Mutating a nanobody against a DeoR family regulator

The target was the DeoR family transcriptional regulator of rhamnose utilization from an unclassified Geomicrobium.

Target sequence, possibly one domain of the protein: MPMSRQSPRSNQERYGKANTQQQQIAKEAVARIEPEQTVFIGGASIHYALLQYLPVDFAYTVVTNSVEIAYHLRDYTHVTTYLIGGEVKSSGNMTDSLALENSRRFSVDLCFASAGGISAKGLSTATPEVAVFHEHIYAASAKVIALVEHHKFDTTMFSSICPLARIHEVITDSDTLDDHLAPMKNAGVSITIADTEAG

Starting nanobody, numbered sequentially along its chain: QVQLVESGGGLVQAGGSLRLSCAASRSISGFNAMGWYRQAPGKQRELVADINITGLTYYADSVKGRFTIARDNAKNTAYLQMNSLKPEDTAVYYCNAVEAKRPAVDLWGQGTQVTVSS

Predicted complex (target, then binder):
């Protein structure tokens, strides 16, 4: 059975393409941010949805490896932003060896993780370079919350990022099947279902 | 508690325009985002458009180029200008506002009917 080898989506496809489910996941996620925390926000499409709902009434710090996320955070006067530098890929994200080395300079209180797939085998993505970068950030974070839409479940992509034991909480949409959530529950991961009527 | 009051709906012929308003009972300067969702009979509620405190906007693909969202913090009001309306835009439109405080709470209006006739 072939593992998925999908290329990362372009920044144009990520930015401005958030759907209702991504927006609901993002609304739930930003409520986890607390004053004076350092938060990692990557450059996946779900991360772009966070920009709409980020807190504006207290100060916190964002570390990102995304040029576009960093660019937009310039408009958030209560946010101190650090951009992890490296080779800027066509996606606008930096995941090369220089970015990995630079990422070691930061301590992260809260990480919003993304993945191309989530299953009993953990989080996975298309390429080893991207997987290695994210594995490091997730491992260096005090709390890791995976933001994952229903269609990413029961999917294992070519490159493993981390086991489920690394993940503290999964926030997903209401179309996610109970059978697909069982591995996370068995691993002790907290599950939050985001939908429009839950608030 | 804070209330969101929608207005501006109604019946309009295809190709026409409507402007929805959503007035908040208190200052909206503390809200991350304001916007509209819509729900047609037998369908799930879907995000139509929103705008955050920095002016960053999102539009569903189905309304891009036809709808424009704006917010006026001084009037505690968000506006949705709907041009070139189609029968497919017929739905109840709900204003939504988001505070990113703990616990997270979406604020919802009561809804306003928009009906686009052929």
């Amino acid at each position: 059975m072939p593992m998925s080898r999908q290329s990362p989506r372009s920044n144009q496809e990520r930015y401005g393409k958030a759907n209702t489910q991504q927006q609901q996941i993002a609304k739930e996620a930003v409520a986890r941010i607390e004053p004076e925390q350092t938060v990692f926000i990557g450059g996946a499409s779900i991360h772009y949805a966070l920009l709409q709902y980020l807190p504006v009434d207290f100060a916190y710090t964002v570390v990102t490896n995304s040029v576009e996320i960093a660019y937009h955070l310039r408009d958030y006067t209560h946010v101190t932003t650090y951009l992890i530098g490296g080779e800027v890929k066509s996606s606008g994200n930096m995941t090369d060896s220089l970015a990995l080395e630079n990422s070691r300079r930061f301590s992260v209180d809260l990480c919003f993780a993304s993945a191309g797939g989530i299953s009993a085998k953990g989080l996975s993505t298309a390429t080893p370079e991207v997987a290695v970068f994210h594995e490091h950030i997730y491992a260096a974070s005090a709390k890791v919350i995976a933001l994952v839409e229903h269609h990413k479940f029961d999917t294992t992509m070519f490159s493993s990022i981390c086991p489920l034991a690394r993940i503290h909480e999964v926030i997903t949409d209401s179309d996610t099947l109970d059978d697909h959530l069982a591995p996370m529950k068995n691993a002790g991961v907290s599950i939050t279902i985001a939908d429009t009527e839950a608030g | 508690q804070v209330q969101l009051v929608e207005s501006g709906g109604g019946l309009v012929q295809a190709g026409g325009s409507l402007r929805l308003s959503c007035a908040a009972s208190r200052s909206i300067s503390g809200f991350n985002a304001m916007g509209w969702y819509r729900q047609a009979p037998g369908k799930q509620r879907e995000l139509v458009a929103d705008i955050n405190i920095t002016g960053l906007t999102y539009y569903a693909d189905s309304v891009k180029g036809r709808f424009t969202i704006a917010r006026d913090n001084a009037k505690n009001t968000a506006y949705l200008q709907m041009n070139s309306l189609k029968p497919e835009d017929t739905a109840v439109y709900y204003c939504n506002a988001v505070e990113a405080k703990r616990p997270a709470v979406d604020l919802w209006g009561q809804g306003t009917q928009v009906t686009v006739s052929s």

All structures and binding outcomes here were computed, and none was measured.

1. The first trial combined D50H and L56D in the binder's CDR2. Asp50 had hydrogen-bonded to target Gln52 and Tyr53, while Leu56 lay against target Tyr15, Leu51 and Gln52. The pair was predicted to bind far worse than the starting design, and no reliable pose emerged. Putting a charge beside target Leu51 may have been costly, but the two mutations' effects could not be separated.

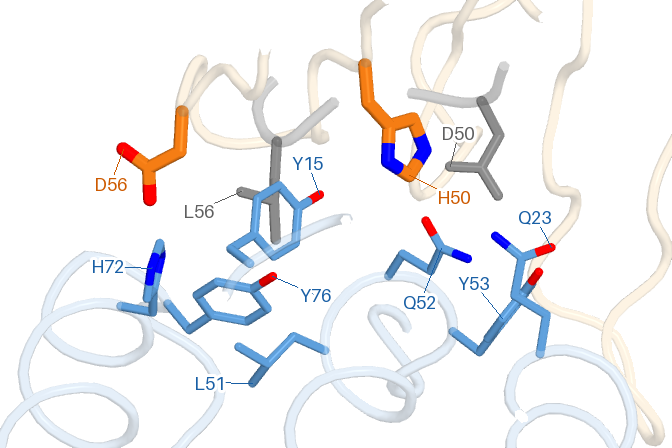
D50H and L56D near target Leu51, Gln52 and Tyr53, with old side chains gray, new ones orange and target residues blue. These views use one predicted model apiece and draw its polar contacts as dashes; the discussion ignores those that don't recur across predictions.

2. N52L replaced a CDR2 asparagine that touched target Gln52 and hydrogen-bonded to target Tyr76 and the Leu51 backbone. Predicted binding was much weaker, with no dependable pose. Leucine is similar in size but cannot form those bonds, which suggested that the amide mattered.

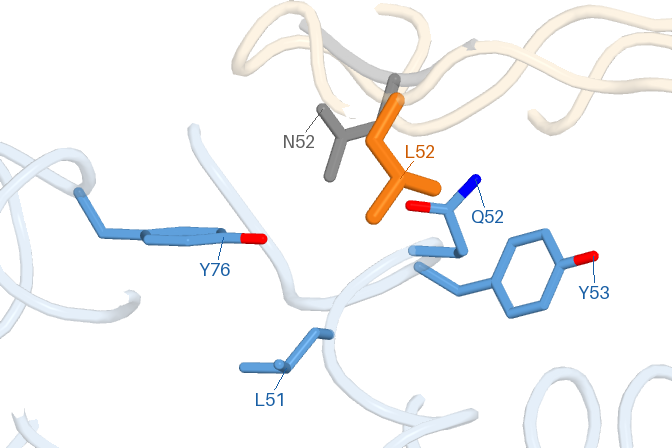
N52L overlaid on the earlier pose, near target Leu51, Gln52 and Tyr76.

3. D106Y changed the CDR3 aspartate that formed a salt bridge with target Lys27. The mutation was expected to reduce affinity. Tyrosine still rested against the lysine, but the charge pairing was gone, probably explaining the loss. Binder Tyr37 also lost its hydrogen bond to target Gln24.

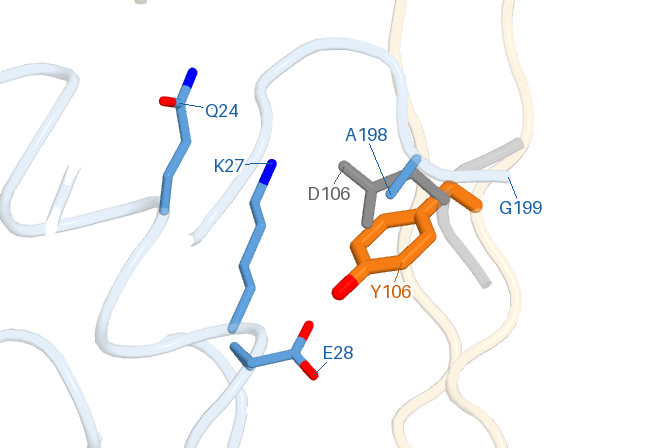
D106Y beside target Gln24, Lys27 and Glu28.

4. N96W put tryptophan in place of a CDR3 asparagine that hydrogen-bonded to target Lys27. It was predicted to be neutral and was not kept. The ring contacted target Lys27 and Tyr53, but binder Tyr37 lost its bond to the former and binder Val98 its contact with the latter. Gains and losses apparently cancelled.

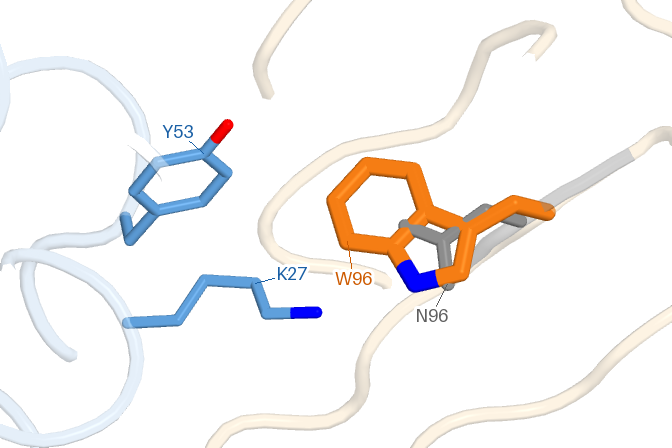
N96W beside target Lys27 and Tyr53.

5. N32I and D50Y came together. In CDR1, Asn32 had touched target Tyr53 and hydrogen-bonded to the backbone of that residue and Leu54, while binder Asp50 bonded to target Gln52 and Tyr53. The variant was predicted to bind worse. Ile32 met target Tyr53 and Tyr50 met target Gln52, both without hydrogen bonds, and binder Tyr37 lost its bonds to target Gln24 and Lys27. The depleted polar network was a plausible cause, though neither mutation could be blamed alone.

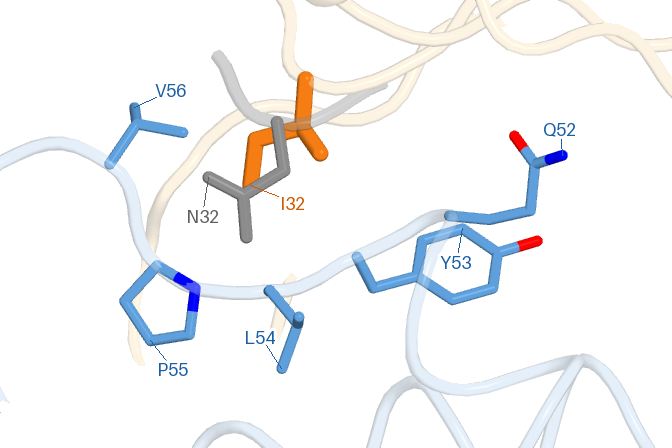
N32I near target Gln52, Tyr53 and Leu54.

6. T57S removed a methyl group from a CDR2 threonine that only grazed target Gln52. Predicted binding was weaker. Serine made only marginal contact with target Gly16, and other binder residues gained contacts, so the interface offered no clear explanation.

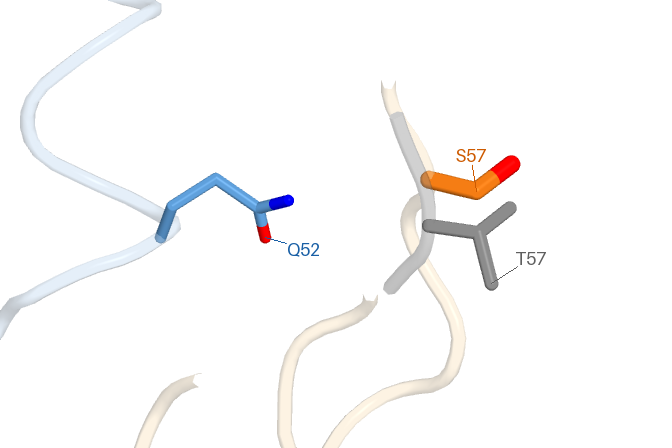
T57S near target Gln52.

7. D50L and N52T altered two CDR2 residues that together hydrogen-bonded to target Leu51, Gln52, Tyr53 and Tyr76. The combination was predicted to be strongly deleterious and could not be placed with confidence. Leucine lacks a polar group and threonine has less reach than asparagine, so several bonds may have failed together. The starting nanobody remained the best design so far.

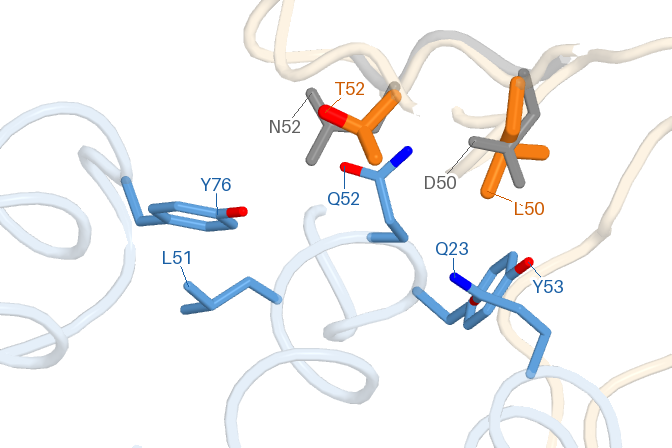
D50L and N52T overlaid on the earlier pose, near target Leu51, Gln52, Tyr53 and Tyr76.

8. T54K lengthened a CDR2 residue that rested on target Asp75 and Tyr76. It was expected to enhance affinity and was carried forward. Lys54 retained the Tyr76 contact and hydrogen-bonded to the Asp75 backbone. Elsewhere, binder Tyr59 gained a backbone bond with target Ala18, and binder Asp61 met target Lys17. Lysine's reach probably helped, and its charge may have suited the nearby aspartate, although no salt bridge appeared.

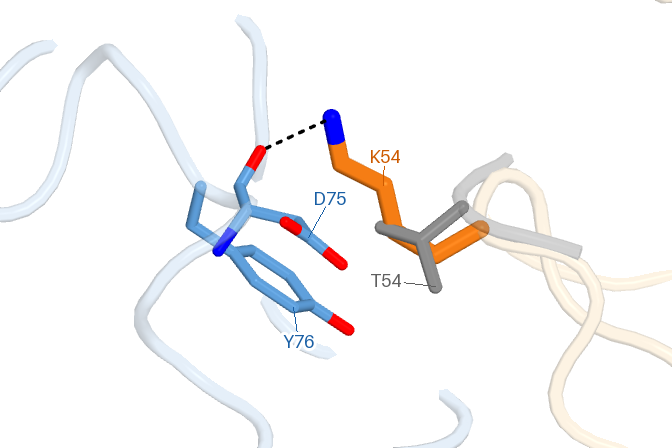
T54K beside target Asp75 and Tyr76.

9. N32D introduced a negative charge where binder Asn32 bonded to the backbone of target Tyr53 and Leu54. The variant was predicted to bind far worse than the T54K design and had no convincing pose. A carboxylate near backbone carbonyls, partly shielded from water, would probably have been unfavorable.

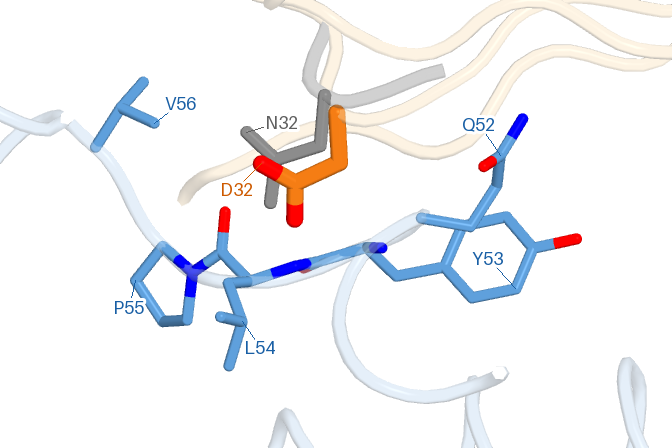
N32D overlaid on the earlier pose, near target Tyr53, Leu54 and Pro55.

10. Y58I replaced a CDR2 tyrosine that by then contacted target Ala18, Gln23 and Gln52 and hydrogen-bonded to the target's Tyr48 backbone. Predicted binding was much stronger, and the mutation joined T54K in the best design so far. Ile58 sat against target Gly16, Gln23 and Gln52 without that bond. A compact, branched hydrophobic group seemed to fit here better than a long aromatic one.

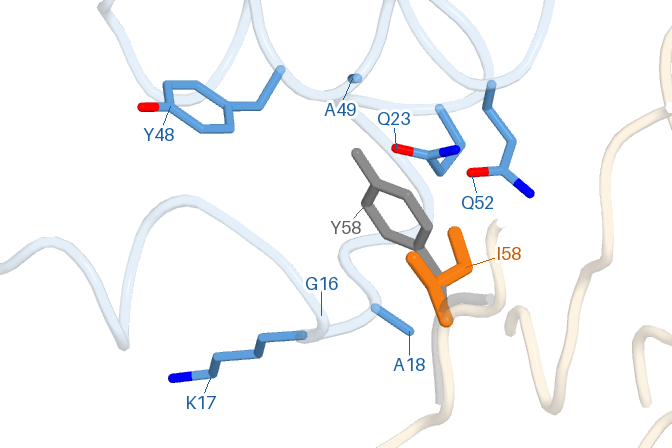
Y58I among target Gly16, Ala18, Gln23, Tyr48 and Gln52.

11. L56A shortened the binder leucine that leaned on target Leu51 and bonded through its backbone to target Gln52. It was expected to hurt binding greatly. Ala56 held no stable contact, the pose shifted, and binder Asp50, Asn52 and Ile58 each lost an interaction. Leucine's bulk probably helped seat the whole of CDR2.

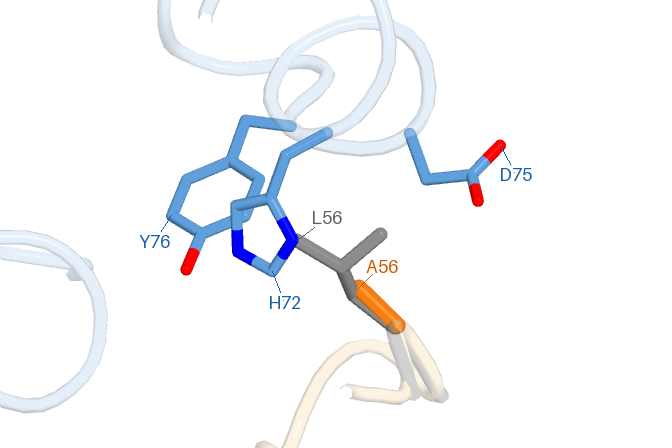
L56A near target His72, Asp75 and Tyr76, with the old binder overlaid on the new pose.

12. I58Q placed an amide where the binder's isoleucine touched target Gly16, Gln23 and Gln52. Predicted binding was far weaker. Yet glutamine kept those contacts, reached target Ala18 and hydrogen-bonded to Gln23. Burying a flexible polar group may have cost more than the new bond returned. Binder Gln44 and Ile53 also lost interactions with target Asp175 and Val56, respectively.

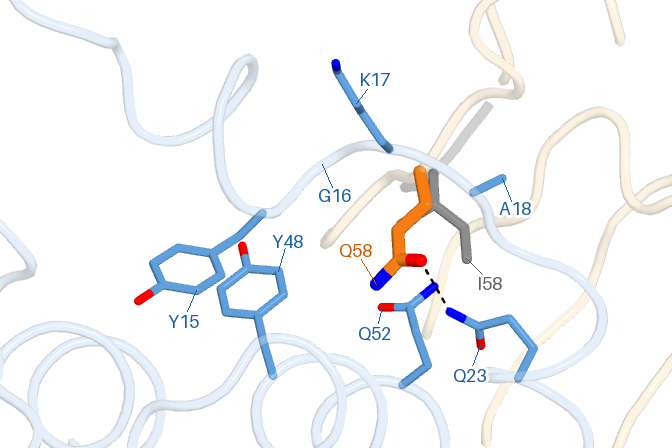
I58Q among target Gly16, Ala18, Gln23 and Gln52.

13. A100V enlarged a CDR3 alanine lying against target Val30 and Pro55. Predicted binding was about the same, so alanine stayed. Valine also reached target Tyr53, suggesting that there was room for a larger group but little reward for filling it.

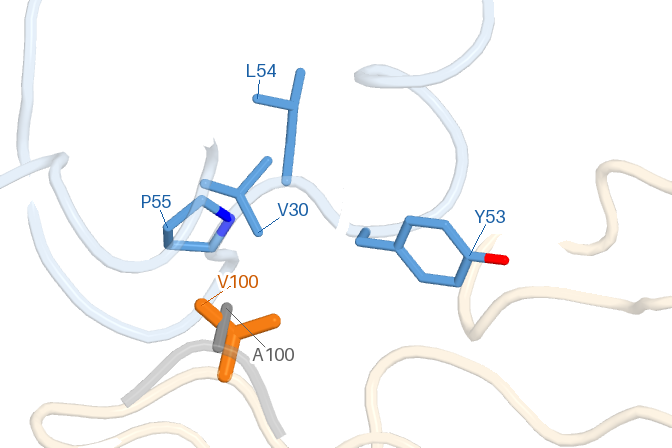
A100V near target Val30, Tyr53 and Pro55.

14. Y59F removed the hydroxyl from a CDR2 tyrosine whose backbone bonded to that of target Ala18. The mutation was predicted to be neutral and was not adopted. Phe59 kept that bond and added another to the target's Gly16 backbone. Because these were main-chain interactions, the hydroxyl was probably dispensable.

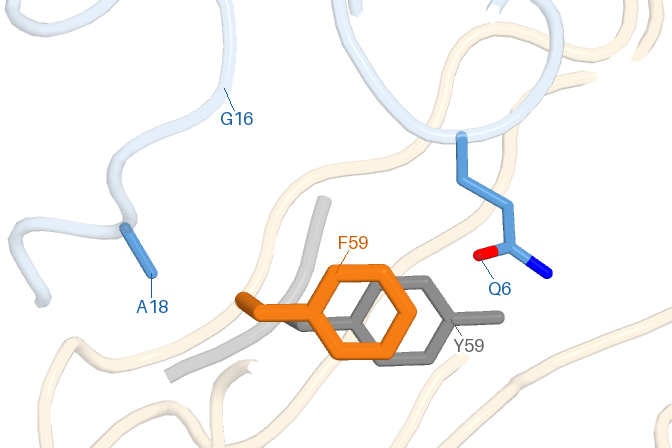
Y59F near target Gly16 and Ala18.

15. D50Q and I51G changed adjacent CDR2 residues. At this stage Asp50 touched target Gln52 and hydrogen-bonded to target Tyr53, while Ile51 only brushed Gln52. The pair was predicted to be beneficial, and both entered the best design so far. Gln50 hydrogen-bonded to target Gln23, Gln52 and Tyr53, and Gly51 remained peripheral. Binder Arg102 gained a backbone bond to target Asp57, although binder Tyr37 and Asn96 lost their bonds to target Lys27. The longer, neutral amide may have suited this polar cluster, or glycine may have let the loop adjust; neither mutation was tested alone.

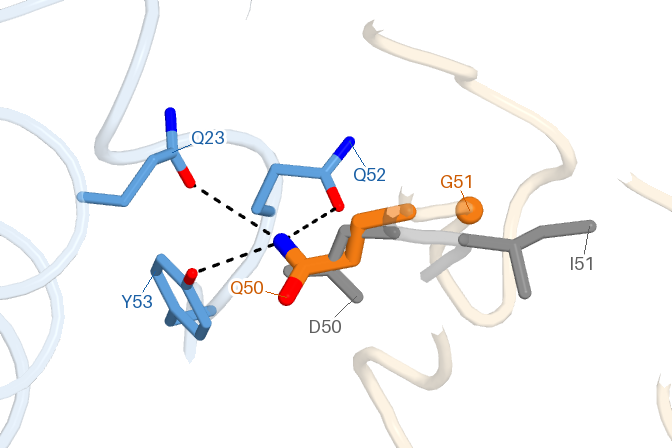
D50Q and I51G beside target Gln23, Gln52 and Tyr53.

16. I58Y restored the binder's original tyrosine where isoleucine contacted target Gly16, Ala18, Gln23 and Gln52. The reversal was expected to reduce affinity. Tyrosine touched Ala18 and bonded to its backbone but gave up the other three partners, and binder Tyr59 lost its own bond to Ala18. Again, close fit appeared to matter more here than a hydrogen bond.

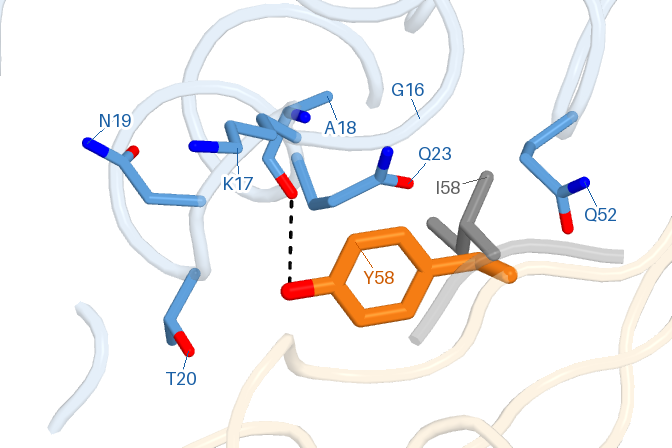
I58Y among target Gly16, Ala18, Gln23 and Gln52.

17. N32M exchanged the CDR1 asparagine that touched target Tyr53 and bonded to the target backbone at Tyr53 and Leu54. Predicted binding was essentially unchanged, and asparagine was retained. Methionine lost those bonds but lay against target Gln52 and Tyr53. Packing apparently could compensate, which suggested that charge, more than lost bonds, had been the problem with N32D.

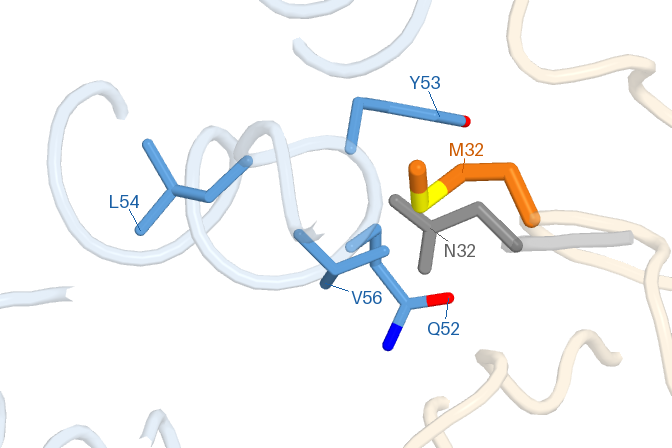
N32M near target Gln52, Tyr53 and Leu54.

The best design overall came from trial 15 and carried D50Q, I51G, T54K and Y58I. It was predicted to bind far better than the starting nanobody, with a confidently modelled interface.

Final sequence: QVQLVESGGGLVQAGGSLRLSCAASRSISGFNAMGWYRQAPGKQRELVAQGNIKGLTIYADSVKGRFTIARDNAKNTAYLQMNSLKPEDTAVYYCNAVEAKRPAVDLWGQGTQVTVSS

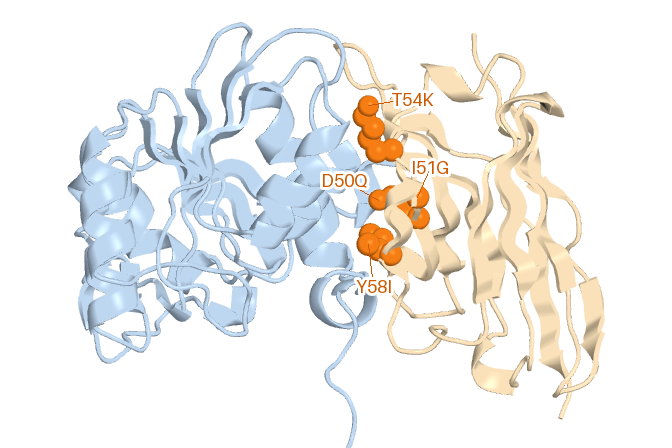
The final complex, with the target pale blue, the binder pale orange and side chains that differ from the start as orange spheres.

The predictions favored an interface centered on CDR2. Polar amides at binder positions 50 and 52 supplied hydrogen bonds to target Gln23, Leu51, Gln52, Tyr53 and Tyr76, although Gln50 was tested only alongside Gly51. Aliphatic side chains suited positions 56 and 58, with leucine against target Tyr48 and Leu51, and isoleucine among target Gly16, Ala18, Gln23 and Gln52. At position 54, lysine was preferred to threonine beside target Asp75 and Tyr76. Beyond CDR2, the predictions favored asparagine or methionine at binder position 32, against target Tyr53, and aspartate at 106, opposite target Lys27.

The predictions argued against a negative charge at binder position 32, leucine at 52, a shortened side chain at 56, serine at 57, and glutamine or tyrosine at 58. Histidine, tyrosine and leucine at 50 also fared poorly, though each came with a second mutation. Extra bulk at 96 or 100 brought no predicted gain, so matching each side chain to its surroundings appeared more useful than simply adding contacts.